Interviewer: The starting design is an 87-residue minibinder against a polymerase beta nucleotidyltransferase domain-containing protein from Clostridia.

Target: MDIQSLCQKLSPVFESYGVSCCYLFGSRAGENYYHDSDIDLAVVFDNYSPEKHNLNLEIEIQDTVSEILAPLEVDLLFLQKAPIYLRFTVIKNGKVIYCSNEDFRTDFEDITIRDYLDFKPVLDMYYREMAEELIEKNGGRI

Starting design: PSLEQKIQTAEMVVKELVEELKTASDEEAEILIEQAGALMVFLEEQLGKDSERFQEIYQYVEDNLSREHLYAFKIMFQFIRAAAQNN

How does it sit?

Designer: Binder helices 1 and 2 lie against the target's C-terminal stretch, around Y127, M130, L134 and I135. Binder helix 4 runs from the target loop around D36, past Y85, to Y116 and K120. Every structure and binding outcome here is a computed prediction, not a measurement.

Interviewer: What does I80Q do in helix 4?

Designer: It is predicted to be neutral. Glutamine rests against target Y127 as isoleucine does, although the pose shifts and binder R67 loses contact with target D36. The starting design remains the current lead.

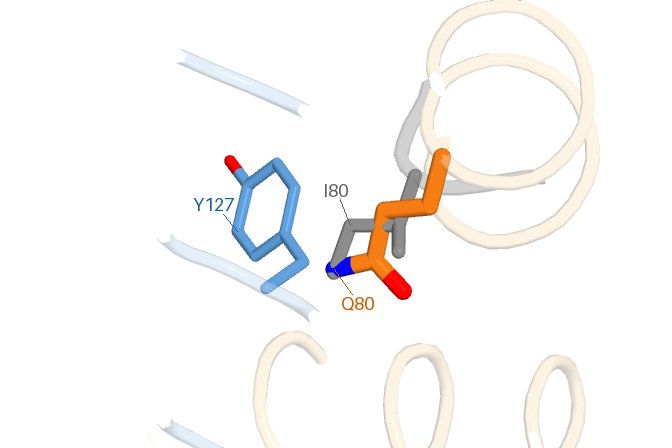
I80Q beside target Y127, with the old side chain gray, the new one orange and target residues blue. Only one of the repeated predictions is pictured each time, with dashes for its possible hydrogen bonds; the text goes by what most predictions agree on, which may be fewer bonds.

Interviewer: And A82D, further along that helix?

Designer: Predicted binding is essentially unchanged. Both alanine and aspartate only graze target Y116 and K120, so the added charge finds no firm partner. Alanine stays.

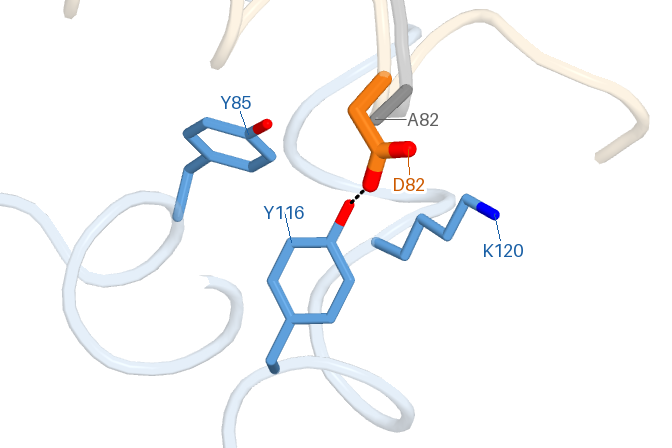
A82D with target Y85, Y116 and K120.

Interviewer: What about E45D in helix 2?

Designer: This swap is predicted to be neutral and is not kept. The shorter acid loses glutamate's salt bridge to target R128 and makes no steady contact, which suggests that this bridge contributes little.

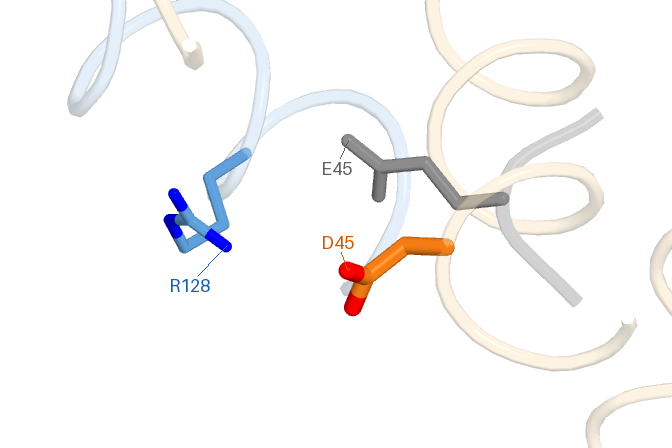
E45D with target R128.

Interviewer: How does Y71K in helix 4 fare?

Designer: It is predicted to strengthen binding, and this candidate becomes the current lead. Tyrosine lies against target H35, whereas lysine forms salt bridges with target D38, D40 and D75. A flexible, positive side chain probably suits that cluster of acids. Elsewhere, binder R67 gains a bridge to target D38, binder I75 meets target T89, and binder A82 gains a backbone hydrogen bond to target Y116.

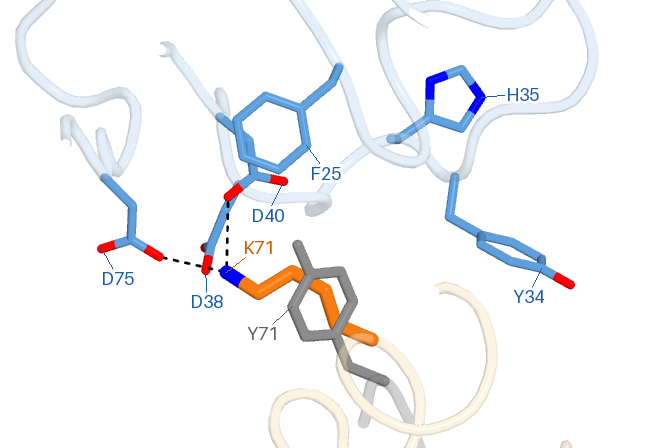
Y71K with target F25, Y34, H35, D38, D40 and D75.

Interviewer: What happens with A84Q, at the end of helix 4?

Designer: Predicted affinity stays about level. Glutamine settles against target D124 and R128, which alanine hardly reaches, but the extra contact brings no evident benefit. The current lead stands.

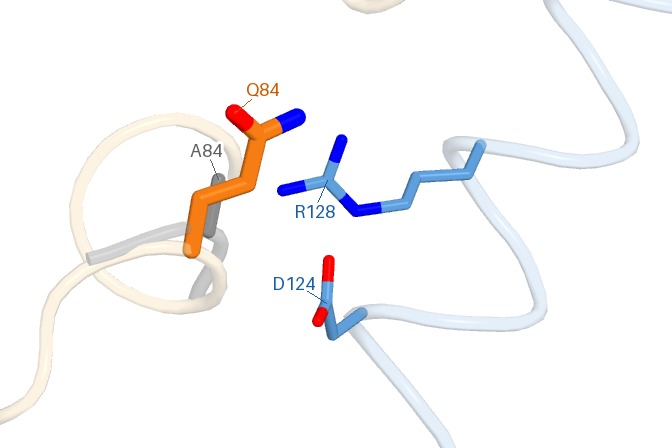
A84Q with target D124 and R128.

Interviewer: And A10R/E62K, in helices 1 and 3?

Designer: Predicted binding is greatly reduced, so both are dropped. Arginine keeps alanine's contact with target I135 and adds a salt bridge to target E132. Binder position 62 goes from no steady contact to brushing target Y33. However, the pose shifts: binder V13 gains target I135, but binder K6, T9 and M12 lose their packing against target I135, N138 and R141, respectively. A bulky arginine may unseat helix 1, though the two swaps cannot be separated.

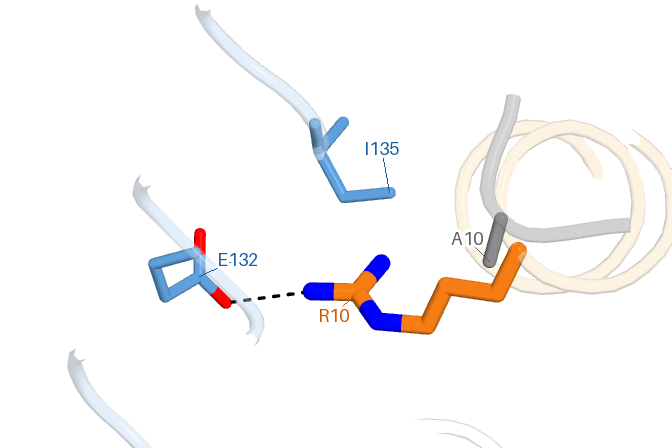
A10R with target E132 and I135.

Interviewer: What does R67K do in helix 4?

Designer: It is predicted to be neutral, and arginine stays. Lysine keeps the salt bridges to target D38 and E73, and trades a hydrogen bond to the backbone of target D36 for packing against D38. Either positive side chain appears to serve.

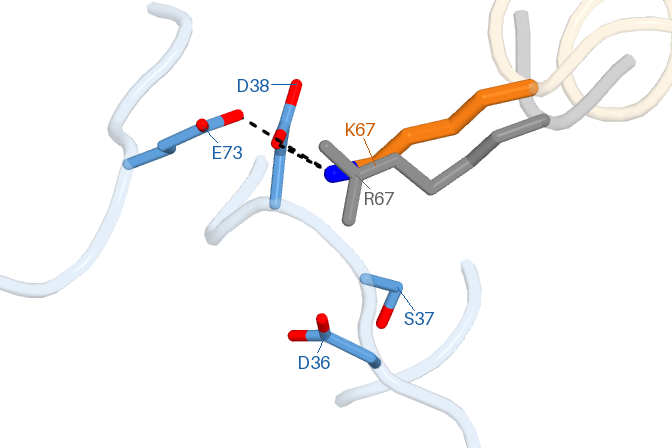
R67K with target D36, S37, D38 and E73.

Interviewer: How about E16Q/A84K, in helices 1 and 4?

Designer: The pair is predicted to be deleterious and is set aside. Binder position 16 loses its salt bridge to target R141 and only skims N138. At binder position 84, lysine puts a positive charge near target R128, where alanine makes little contact. Binder M12 also loses target R141, binder R67 its hydrogen bond to target D36, and binder K71 its bridge to target D38. Lost attraction, new repulsion or both could be responsible.

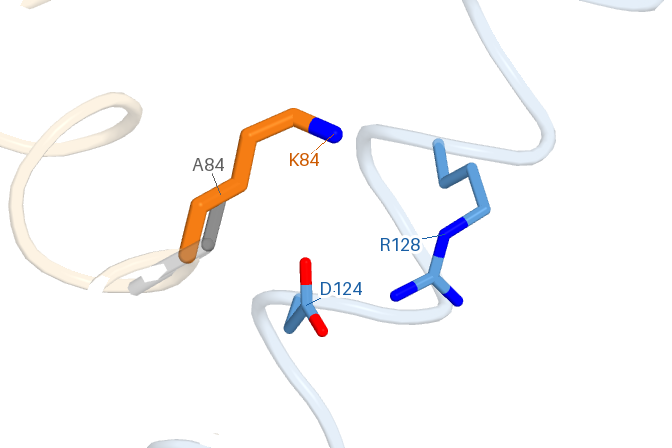
A84K with target D124 and R128.

Interviewer: What comes of Q8K/I80Q, in the same two helices?

Designer: Predicted affinity increases, and both swaps join Y71K in the current lead. Binder K8 lies against target I142, which Q8 scarcely reaches, while binder position 80 stays on target Y127. Binder A38 gains target A131 and binder F79 gains target I84, though binder A83 loses target D124. I80Q alone is neutral in the starting design, which hints at a role for K8, but the background differs and the gain belongs to the pair.

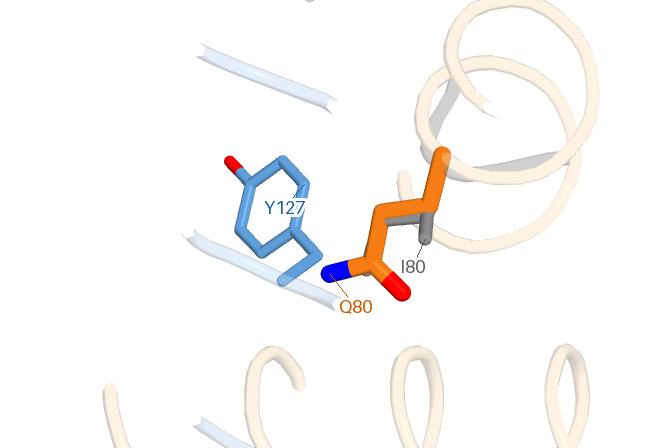
I80Q with target Y127.

Interviewer: And T9I in helix 1?

Designer: Predicted binding is about the same, so threonine stays. Isoleucine keeps the contacts with target I135 and N138 and adds G139 and I142. Meanwhile, binder M12 loses target I142 and binder F79 loses target I84, so gains and losses may cancel.

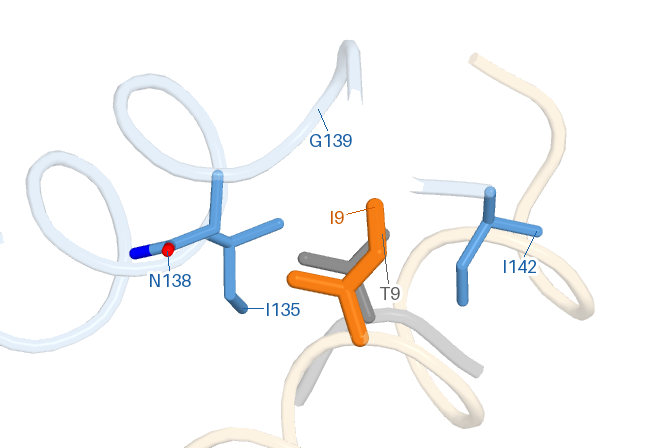
T9I with target I135, N138, G139 and I142.

Interviewer: What about K71Y, which restores the tyrosine in helix 4?

Designer: It is predicted to weaken binding, and lysine is retained. The ring lies against target G26, Y33 and Y34, but the bridges to target D38, D40 and D75 disappear. Binder R67 also loses its bridge to D38, and binder I75 and M76 lose target L86 and Y85, respectively. The swap in both directions supports the idea that this acidic patch prefers a positive charge to aromatic packing.

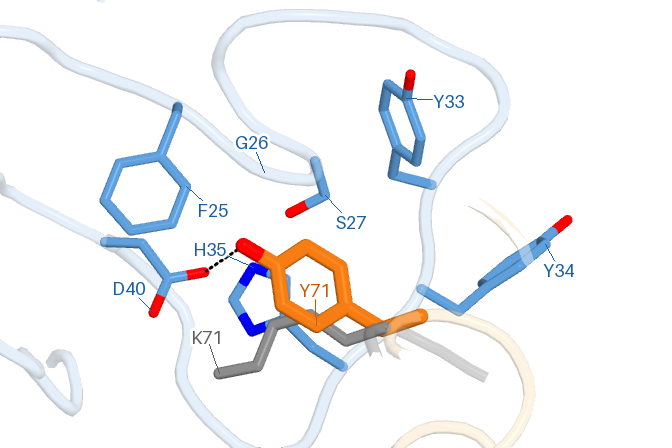
K71Y with target F25, G26, S27, Y33, Y34, H35 and D40.

Interviewer: How does Q80H in helix 4 turn out?

Designer: Predicted affinity decreases sharply, so glutamine stays. Histidine still touches target Y127, but the pose shifts. Binder A38 loses target A131, binder I75 loses target Y85, and binder R67 loses its bridge to target D38, while binder T9 gains target G139. The rigid ring may fit less easily than isoleucine or glutamine, though the local contact does not explain so large a drop.

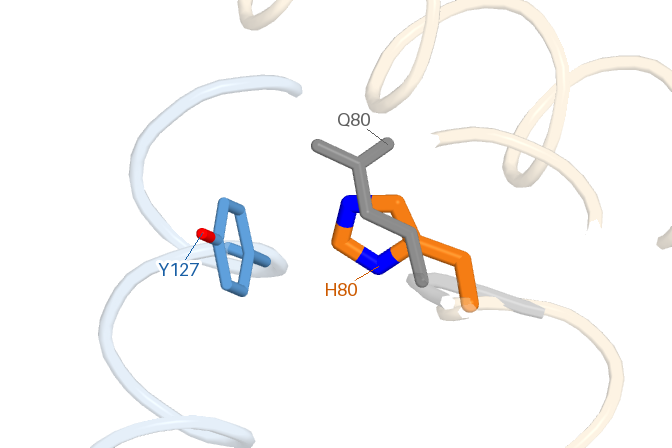
Q80H with target Y127, the old binder laid onto the new pose.

Interviewer: What does L39I do in helix 2?

Designer: It is predicted to be neutral and is not carried forward. Both side chains sit against target A131, L134 and I135, so this hydrophobic patch seems to accept either shape.

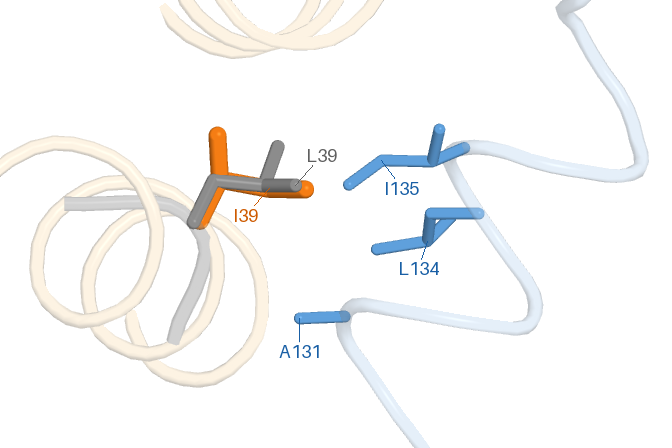
L39I with target A131, L134 and I135.

Interviewer: And A83L in helix 4?

Designer: This swap is predicted to be beneficial and enters the current lead. Alanine packs only against target L123, whereas leucine also reaches Y116, K120, D124 and Y127, keeping the backbone hydrogen bonds to Y116 and K120. It probably fills space that alanine leaves empty. Binder A82 gains a backbone hydrogen bond to target K120, while binder F79 gives up target Y127.

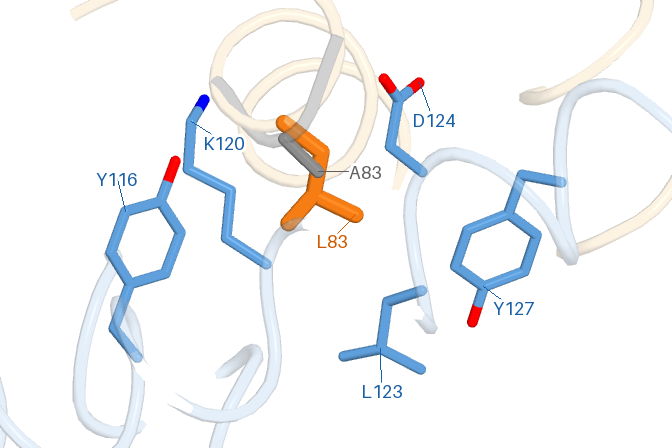
A83L with target Y116, K120, L123, D124 and Y127.

Interviewer: What about I75F in the same helix?

Designer: It is predicted to weaken binding greatly, and isoleucine stays. Isoleucine nestles among target F25, Y85, L86 and T89. Phenylalanine keeps F25 and T89 and adds G26, but loses Y85 and L86, and binder F79 loses target I84. The larger, flat ring is probably the wrong shape for this site, despite being hydrophobic.

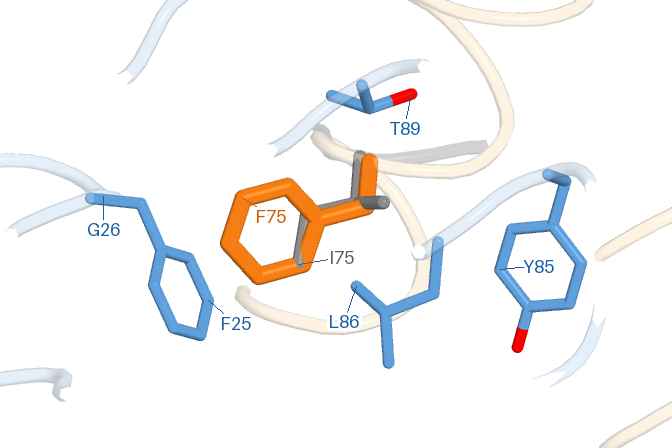
I75F with target F25, G26, Y85, L86 and T89.

Interviewer: How does T9I/E34G, in helices 1 and 2, fare?

Designer: Predicted binding is reduced, and neither swap is kept. Isoleucine again adds target G139 and I142 to threonine's contacts. Glycine loses glutamate's hydrogen bond to target Y127 and most of its contact with Y127 and M130, and it may also loosen the helix. Since T9I alone is neutral in an earlier lead, E34G is the likelier cause.

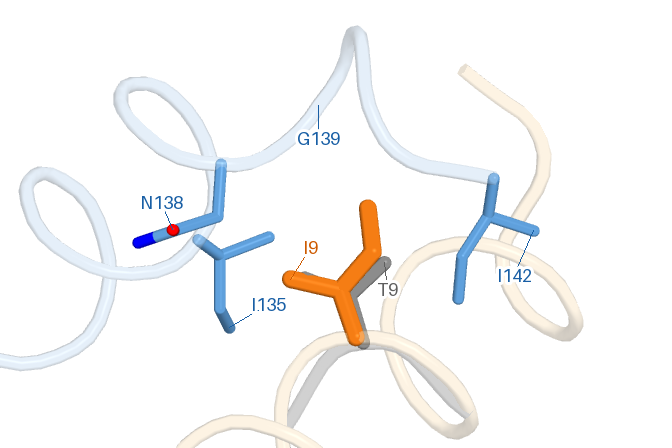
T9I with target I135, N138, G139 and I142.

Interviewer: Which candidate is best overall?

Designer: The one carrying Q8K/Y71K/I80Q/A83L. Its predicted binding is greatly improved over the start, and its interface is modelled with confidence.

Final design: PSLEQKIKTAEMVVKELVEELKTASDEEAEILIEQAGALMVFLEEQLGKDSERFQEIYQYVEDNLSREHLKAFKIMFQFQRALAQNN

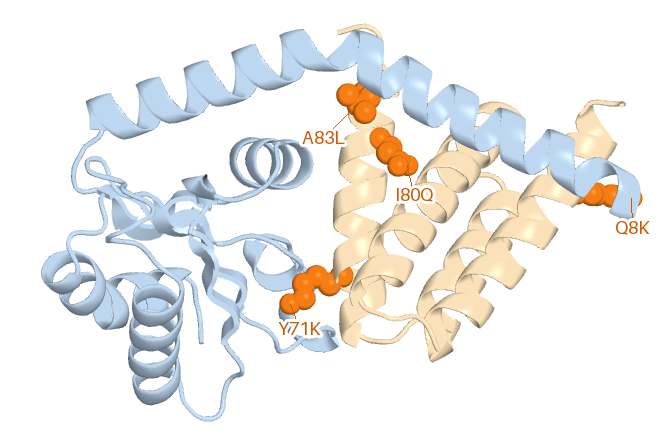
The whole final complex, with the target pale blue, the binder pale orange and side chains that differ from the start as orange spheres.

Interviewer: What does this target want from a binder?

Designer: Along binder helix 4, the predictions favor lysine at 71 facing target D38, D40 and D75, supported by arginine or lysine at 67. They favor a branched aliphatic side chain at binder position 75, and leucine over alanine at 83, between target Y116 and Y127. Binder F79 makes broad contact between those positions, though no swap tests it.

In binder helices 1 and 2, they favor lysine at 8 when paired with glutamine at 80, accept leucine or isoleucine at 39, and suggest keeping E34 against target Y127.

They disfavor tyrosine at binder position 71, phenylalanine at 75 and histidine at 80. With less certainty, because the swaps come in pairs, they caution against bulk at 10, glycine at 34, losing the acid at 16 and placing a positive charge at 84 beside target R128. Added contact alone does not ensure a predicted gain, so each swap is best judged together with what the rest of the interface loses.